Researcher: The target is the CRISPR system Cms protein Csm2 from Thermococcus.

Target sequence: MSYGGNRNVGDKNRHQHTAPSEEEVFRKFDNLQFWELQSVIKNNEAINRAYWKIRDRFSKFPEWDEKEMLRNAAIVAAKAVVDKIHTTQVRKIIEMAKDVHVKVSIIQEEKADLSNEIQANARKMMMLLAYTAGKNPNVSSLANSLQPILAWLLENPSKENFNRVYEFFEAIISYHRYFGGKE

Starting minibinder: MSYVDELIDILENGDFEDSEIAYQMLKEALFEVWDSDDDDDDFDWEELNKILDALDKYELRVAAQ

Computed backbone of the complex, before any changes:
Amino acid sequence: MSYGGNRNVGDKNRHQHTAPSEEEVFRKFDNLQFWELQSVIKNNEAINRAYWKIRDRFSKFPEWDEKEMLRNAAIVAAKAVVDKIHTTQVRKIIEMAKDVHVKVSIIQEEKADLSNEIQANARKMMMLLAYTAGKNPNVSSLANSLQPILAWLLENPSKENFNRVYEFFEAIISYHRYFGGKE
Amino acid sequence: MSYVDELIDILENGDFEDSEIAYQMLKEALFEVWDSDDDDDDFDWEELNKILDALDKYELRVAAQ
């Protein structure tokens, strides 16, 4: 018997599957396995499908636990990469919240005055997102993700709620950079 | 007085027709500031916030009527 046992060696290339299925990609997001996603983030169809699966979750922001927040931020960031939103653009949109974040971090004794600043910031961000998405269609998915959250913050303008929203925004920036968003 | 400053003055102090025109022109100015190709160090956050503040104030005034 010359080579009967060696036929299995040639099958290693068949263990190297094609790109992971859309279900497998979503499961990796859902299990926070982001280190396994970097090599496949260019699979536009799988990322678009993952984003579509969470499209109704942004209006449920108050219900999110930390795991869902990270999962949703990663999917939004991956979608931004697929939509070719540059890191500079993502950072500029979120930078608008930074001025209020600094004030919230410094002013511990302040009371109702921060509510008005948080509300004005939420309105301005919603306005900018609406105008920008109207002119630049590639921003539409990001805008649709953030608008329900900002609308909720506008109606619930506490320091605690602002910090939760800002944490989500920072996660989006971090994952966008991690997934190879262009500078 | 800058172009944006003139538009804001019209928005705040003009009659209904002029204010509506200034409103649309400020939205275009907002896009021009936002889409500038300056890097972060050269980006005019002050101008952006000035336009957004004026638009926010106007929209709040209109909504209260």

Modeller: All structures and binding effects here are predictions from computer-generated interfaces, not measurements.

Researcher: With L30M, W45K and L55Y, would the binder hold the target more firmly?

Modeller: No, less firmly, by prediction. Binder K45 forms salt bridges with target E95 and D99 but loses the tryptophan's packing on K92. Binder M30 leaves target L128 and Y131 for M127, which position 55 still touches. The pose shifts too, so no single mutation can be blamed. The starting design remains the template, meaning the best so far.

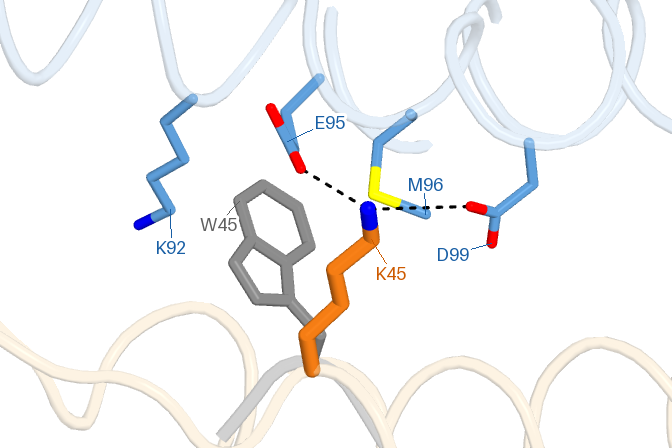
Binder W45K beside target K92, E95, M96 and D99, with the old side chain gray, the new one orange and target residues blue. Here and below, any dashes link polar atoms that lie close in one sampled model; a bond that most other predictions lack is treated as absent in the text.

Researcher: Up, down or flat: how do D40Q and L55Q affect binding?

Modeller: Down, in the prediction, with no reliable pose. The binder gives up the loop charge that pairs with target R91 and the leucine resting on target M127. Either loss could matter.

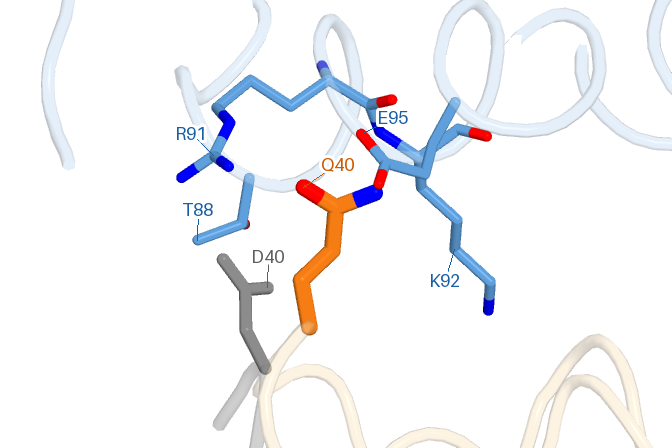
Binder D40Q near target T88, R91, K92 and E95.

Researcher: Imagine the template with only L48M changed. How does its affinity compare?

Modeller: Predicted affinity is lower. Binder L48, in helix 3, has no consistent target contact, and the variant cannot be placed with confidence, so contacts don't explain this.

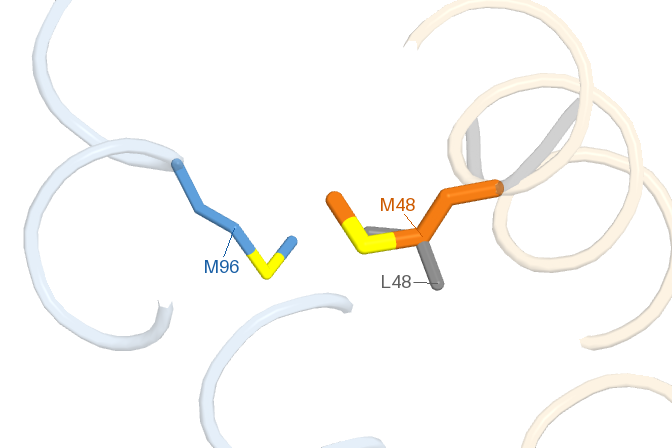
Binder L48M, overlaid on the template's pose, near target M96.

Researcher: Do L30V, W34D and W45Y reduce affinity?

Modeller: Yes, predicted affinity falls sharply, and the pose is uncertain. In the template, binder W34 lies against target K92, I93, L128 and T132, binder L30 against L128 and Y131, and binder W45 against K92 and E95. Aspartate probably suits the largely nonpolar patch under position 34 poorly, though this round doesn't isolate it.

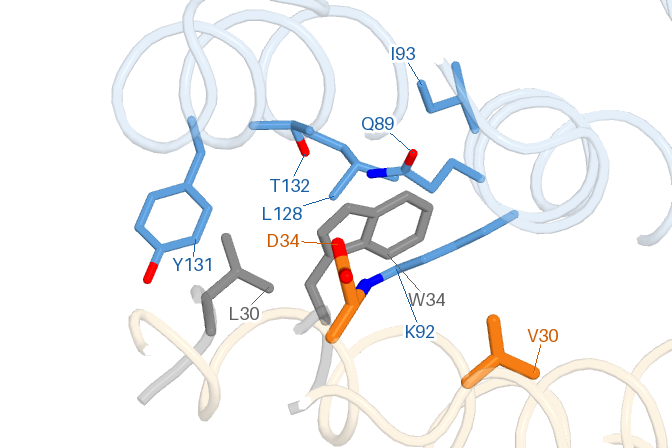
Binder W34D and L30V with target Q89, K92, I93, L128, Y131 and T132.

Researcher: I'm curious whether W45M leaves the target more firmly bound.

Modeller: Yes, more firmly, as modelled, and it becomes the template. Binder M45, in helix 3, keeps the packing on target K92 and E95 and also reaches M96. A flexible nonpolar chain may fit here better than a rigid ring. Binder V33 and W34 gain hydrogen bonds to target K92 and Q89 respectively, while binder D40 loses target R91 and binder F43 loses K92.

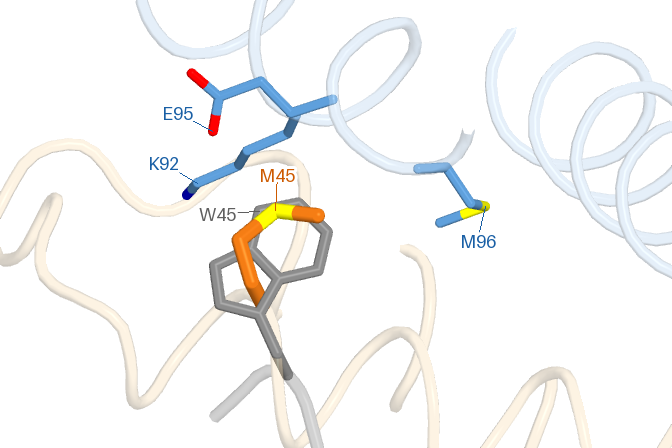
Binder W45M with target K92, E95 and M96.

Researcher: Would the binder hold on more firmly with W34F and D41E?

Modeller: Yes, a firmer hold is predicted, and both carry forward. Binder F34, in helix 2, still sits against target Q89, I93, T132 and V139. It loses the hydrogen bond to Q89 and packing on K92 and L128, but makes a backbone hydrogen bond to K92. Binder E41 forms a salt bridge with target R91, perhaps beyond the shorter aspartate's reach. Either mutation could account for the gain.

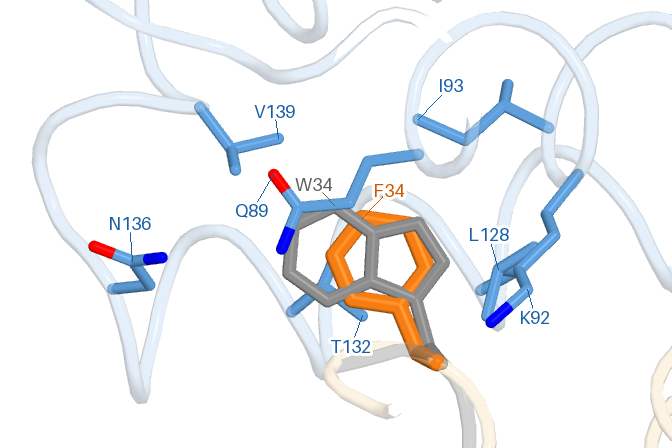
Binder W34F among target Q89, K92, I93, L128, T132, N136 and V139.

Researcher: Does L48F send binding up, down or leave it flat?

Modeller: Far down, by prediction. Binder L48 now touches target K92, and phenylalanine adds M96 and L128. However, binder E41 and D44 lose their salt bridges to target R91 and K92. The bulky ring may push the start of helix 3 out of position.

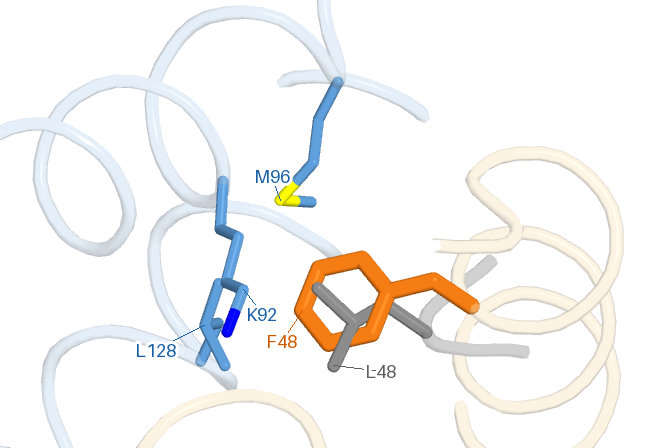
Binder L48F with target K92, M96 and L128.

Researcher: Picture the template with L30Q, L48V and L52I. How does affinity compare?

Modeller: It is predicted to be much lower, with no dependable pose. Binder L30 covers target L128 and Y131, binder L48 meets K92, and binder L52 covers M96, K124, M127 and L128. A polar amide and side chains branched near the backbone plausibly disrupt this packing, but their effects can't be separated.

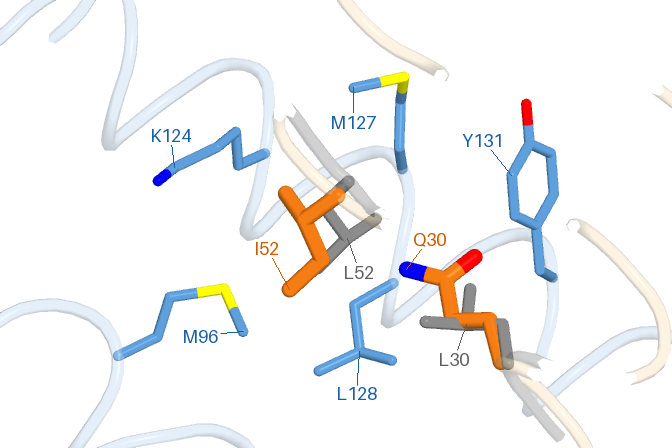
Binder L52I and L30Q, overlaid on the template's pose, with target M96, K124, M127, L128 and Y131.

Researcher: Do D35N, N49R and L55A reduce affinity?

Modeller: No, predicted affinity rises, and all three join the template. Binder R49 trades a hydrogen bond to target K124 for one to the E95 backbone, packing on M96 and a salt bridge with D99. Its long, positive chain seems suited to that acidic patch. Binder N35 keeps a hydrogen bond to target Q89 and adds N136. Binder A55 loses target Y131 and only grazes M127. No mutation can be credited alone.

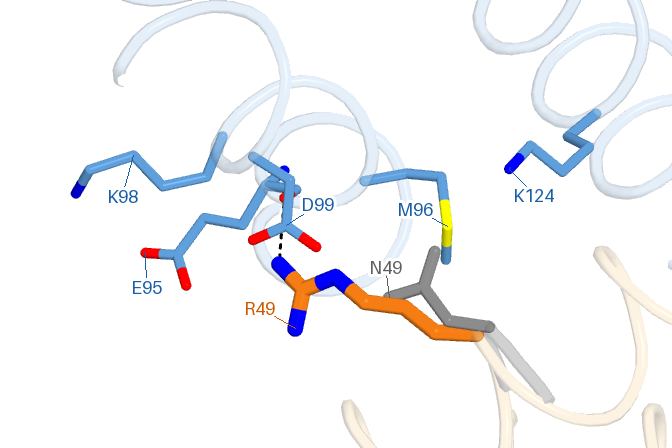
Binder N49R with target E95, M96, K98, D99 and K124.

Researcher: I wonder whether F31T leaves the target more firmly bound.

Modeller: No, less firmly, as computed. Binder F31, in helix 2, rests on target K135 and N136, and threonine keeps only K135. Among other changes, binder Y23 loses its hydrogen bond to target Y131, and binder F34 its packing on target K92.

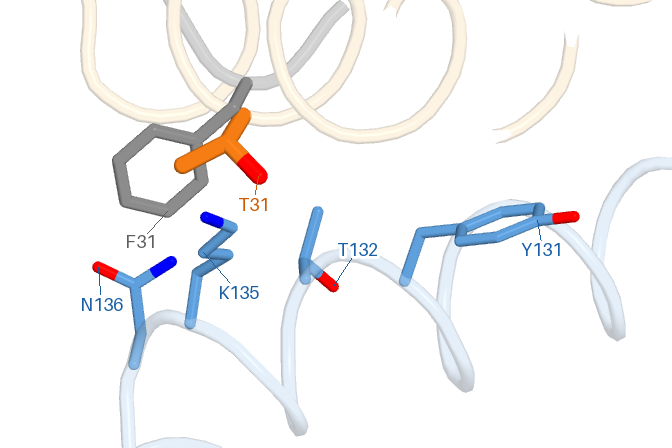
Binder F31T with target Y131, T132, K135 and N136.

Researcher: Would F31V give the binder a firmer hold?

Modeller: Yes, firmer in the prediction, so it enters the template. Valine also keeps only target K135, and binder E28 loses its salt bridge to that lysine, so contacts don't explain the gain. Since valine and threonine are similar in shape, the position may prefer something both small and nonpolar.

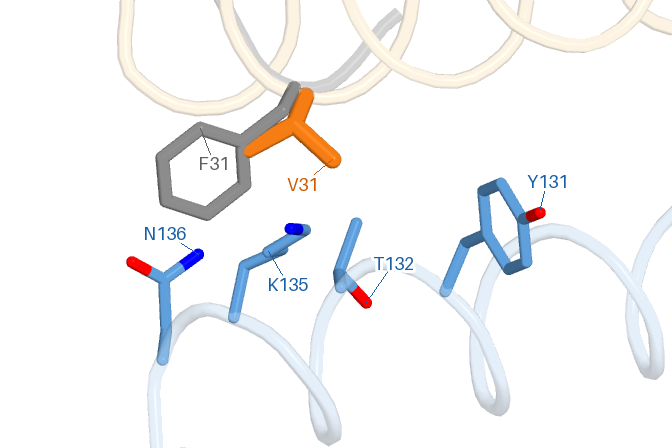
Binder F31V with target Y131, T132, K135 and N136.

Researcher: Up, down or flat for D37E?

Modeller: Flat, by prediction, so the template stands. This binder loop residue goes from no regular contact to just brushing target H86, probably too peripheral to matter.

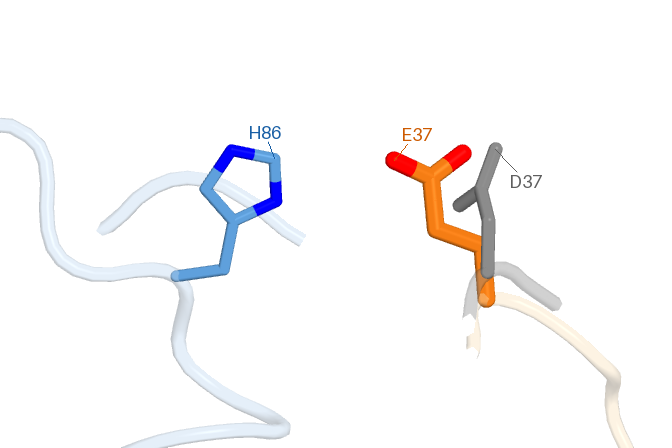
Binder D37E near target H86.

Researcher: Suppose the template carries F34I, N35D and D44L. How does affinity compare?

Modeller: Expected affinity is far lower, and no trustworthy pose emerges. The binder loses the ring lying on target I93, T132 and V139, the amide bonding to Q89 and N136, and the charge pairing with K92. Any of these might contribute.

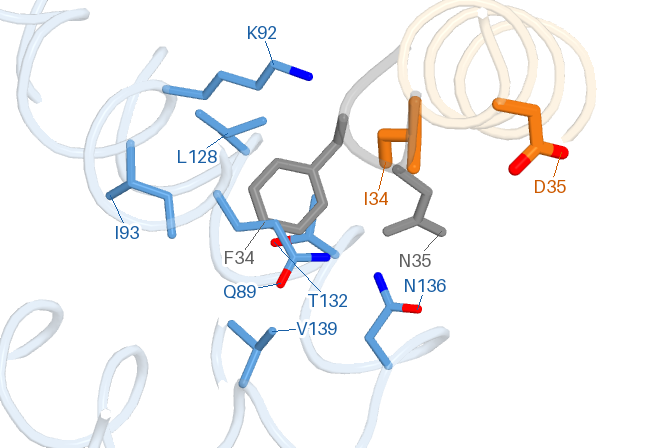
Binder F34I and N35D, overlaid on the template's pose, with target Q89, K92, I93, L128, T132, N136 and V139.

Researcher: Does D44E reduce affinity?

Modeller: Yes, predicted affinity drops steeply. Binder D44 sits against target K92 in a salt bridge, whereas E44 makes no lasting target contact. The charge is unchanged, which suggests that side-chain length is critical here.

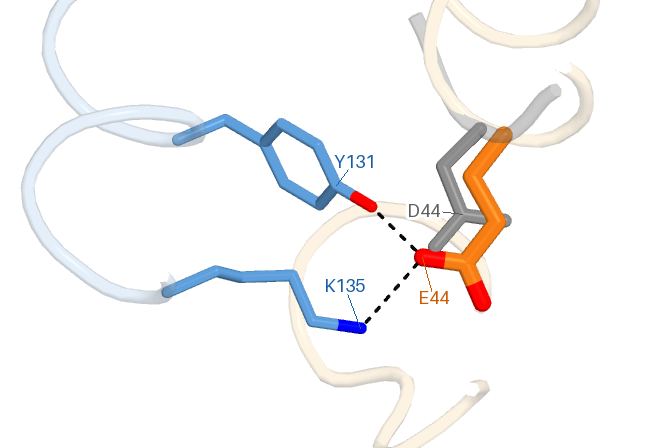
Binder D44E, with the old binder overlaid on the new pose, and target Y131 and K135.

Researcher: I'm curious whether V33A, D53L and E59R leave the target more firmly bound.

Modeller: No, far less firmly, as modelled, and the placement is unreliable. In the template, binder V33 makes a backbone hydrogen bond to target K92, binder D53 pairs with target K124, and binder E59 rests on target M127. Removing acids and adding arginine near target R123 and K124 may be unfavorable, though the mutations aren't tested separately.

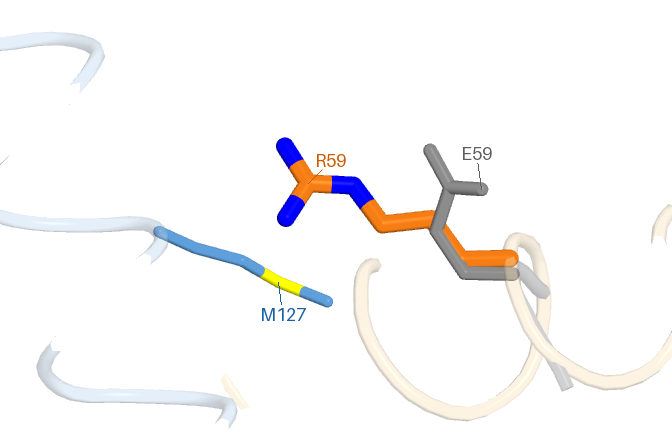
Binder E59R, overlaid on the template's pose, near target M127.

Researcher: With V31W, L48Y and L60E, would the binder hold on more firmly?

Modeller: No, much less firmly, by prediction, and without a convincing pose. Large rings replace binder V31, on target K135, and binder L48, on target K92 and M96. Crowding would fit earlier rounds at both positions. Binder L60 lies against target R123, and glutamate's own effect there is unknown.

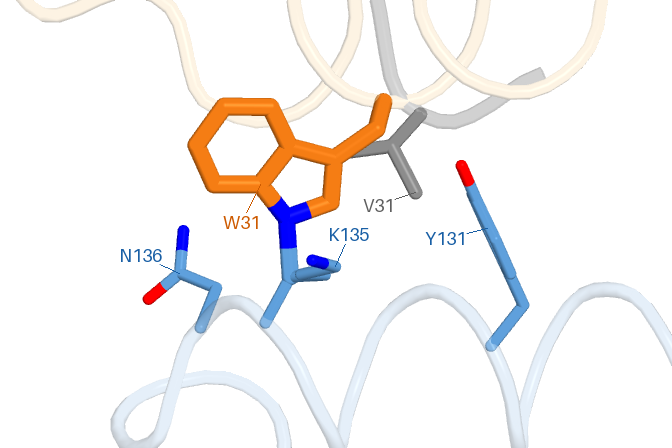
Binder V31W with target Y131, K135 and N136.

Researcher: Which design is best overall?

Modeller: The template carrying F31V, W34F, D35N, D41E, W45M, N49R and L55A. It is predicted to bind far better than the start, with a confidently modelled interface.

Final sequence: MSYVDELIDILENGDFEDSEIAYQMLKEALVEVFNSDDDDEDFDMEELRKILDAADKYELRVAAQ

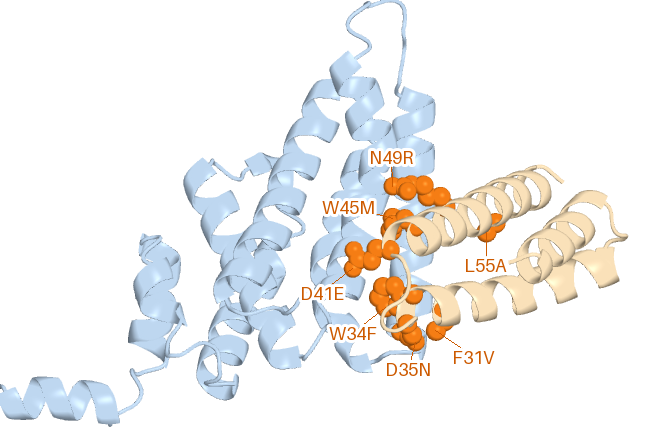
The whole final complex, with the target pale blue, the binder pale orange and side chains that differ from the start as orange spheres.

Researcher: What does this target want from a binder?

Modeller: The predictions favor nonpolar packing from helices 2 and 3. Binder L30, F34 and L52 cover the target surface around I93, M96, L128 and Y131. Single mutations support a small nonpolar valine at binder position 31, flexible methionine at 45 and leucine at 48.

Around that core, they favor matched polar partners: binder E41, D44, D53 and D56 face target R91, K92, K124 and R123 respectively, binder R49 pairs with target D99, and binder N35 bonds to target Q89 and N136. Of these, only the short aspartate at 44 is supported by a mutation made alone.

They argue against lengthening binder D44, or placing methionine or phenylalanine at 48 or threonine at 31. Less certainly, from combined mutations, they disfavor replacing binder L30, losing the aromatic ring at 34, or removing acids that face the target's basic residues.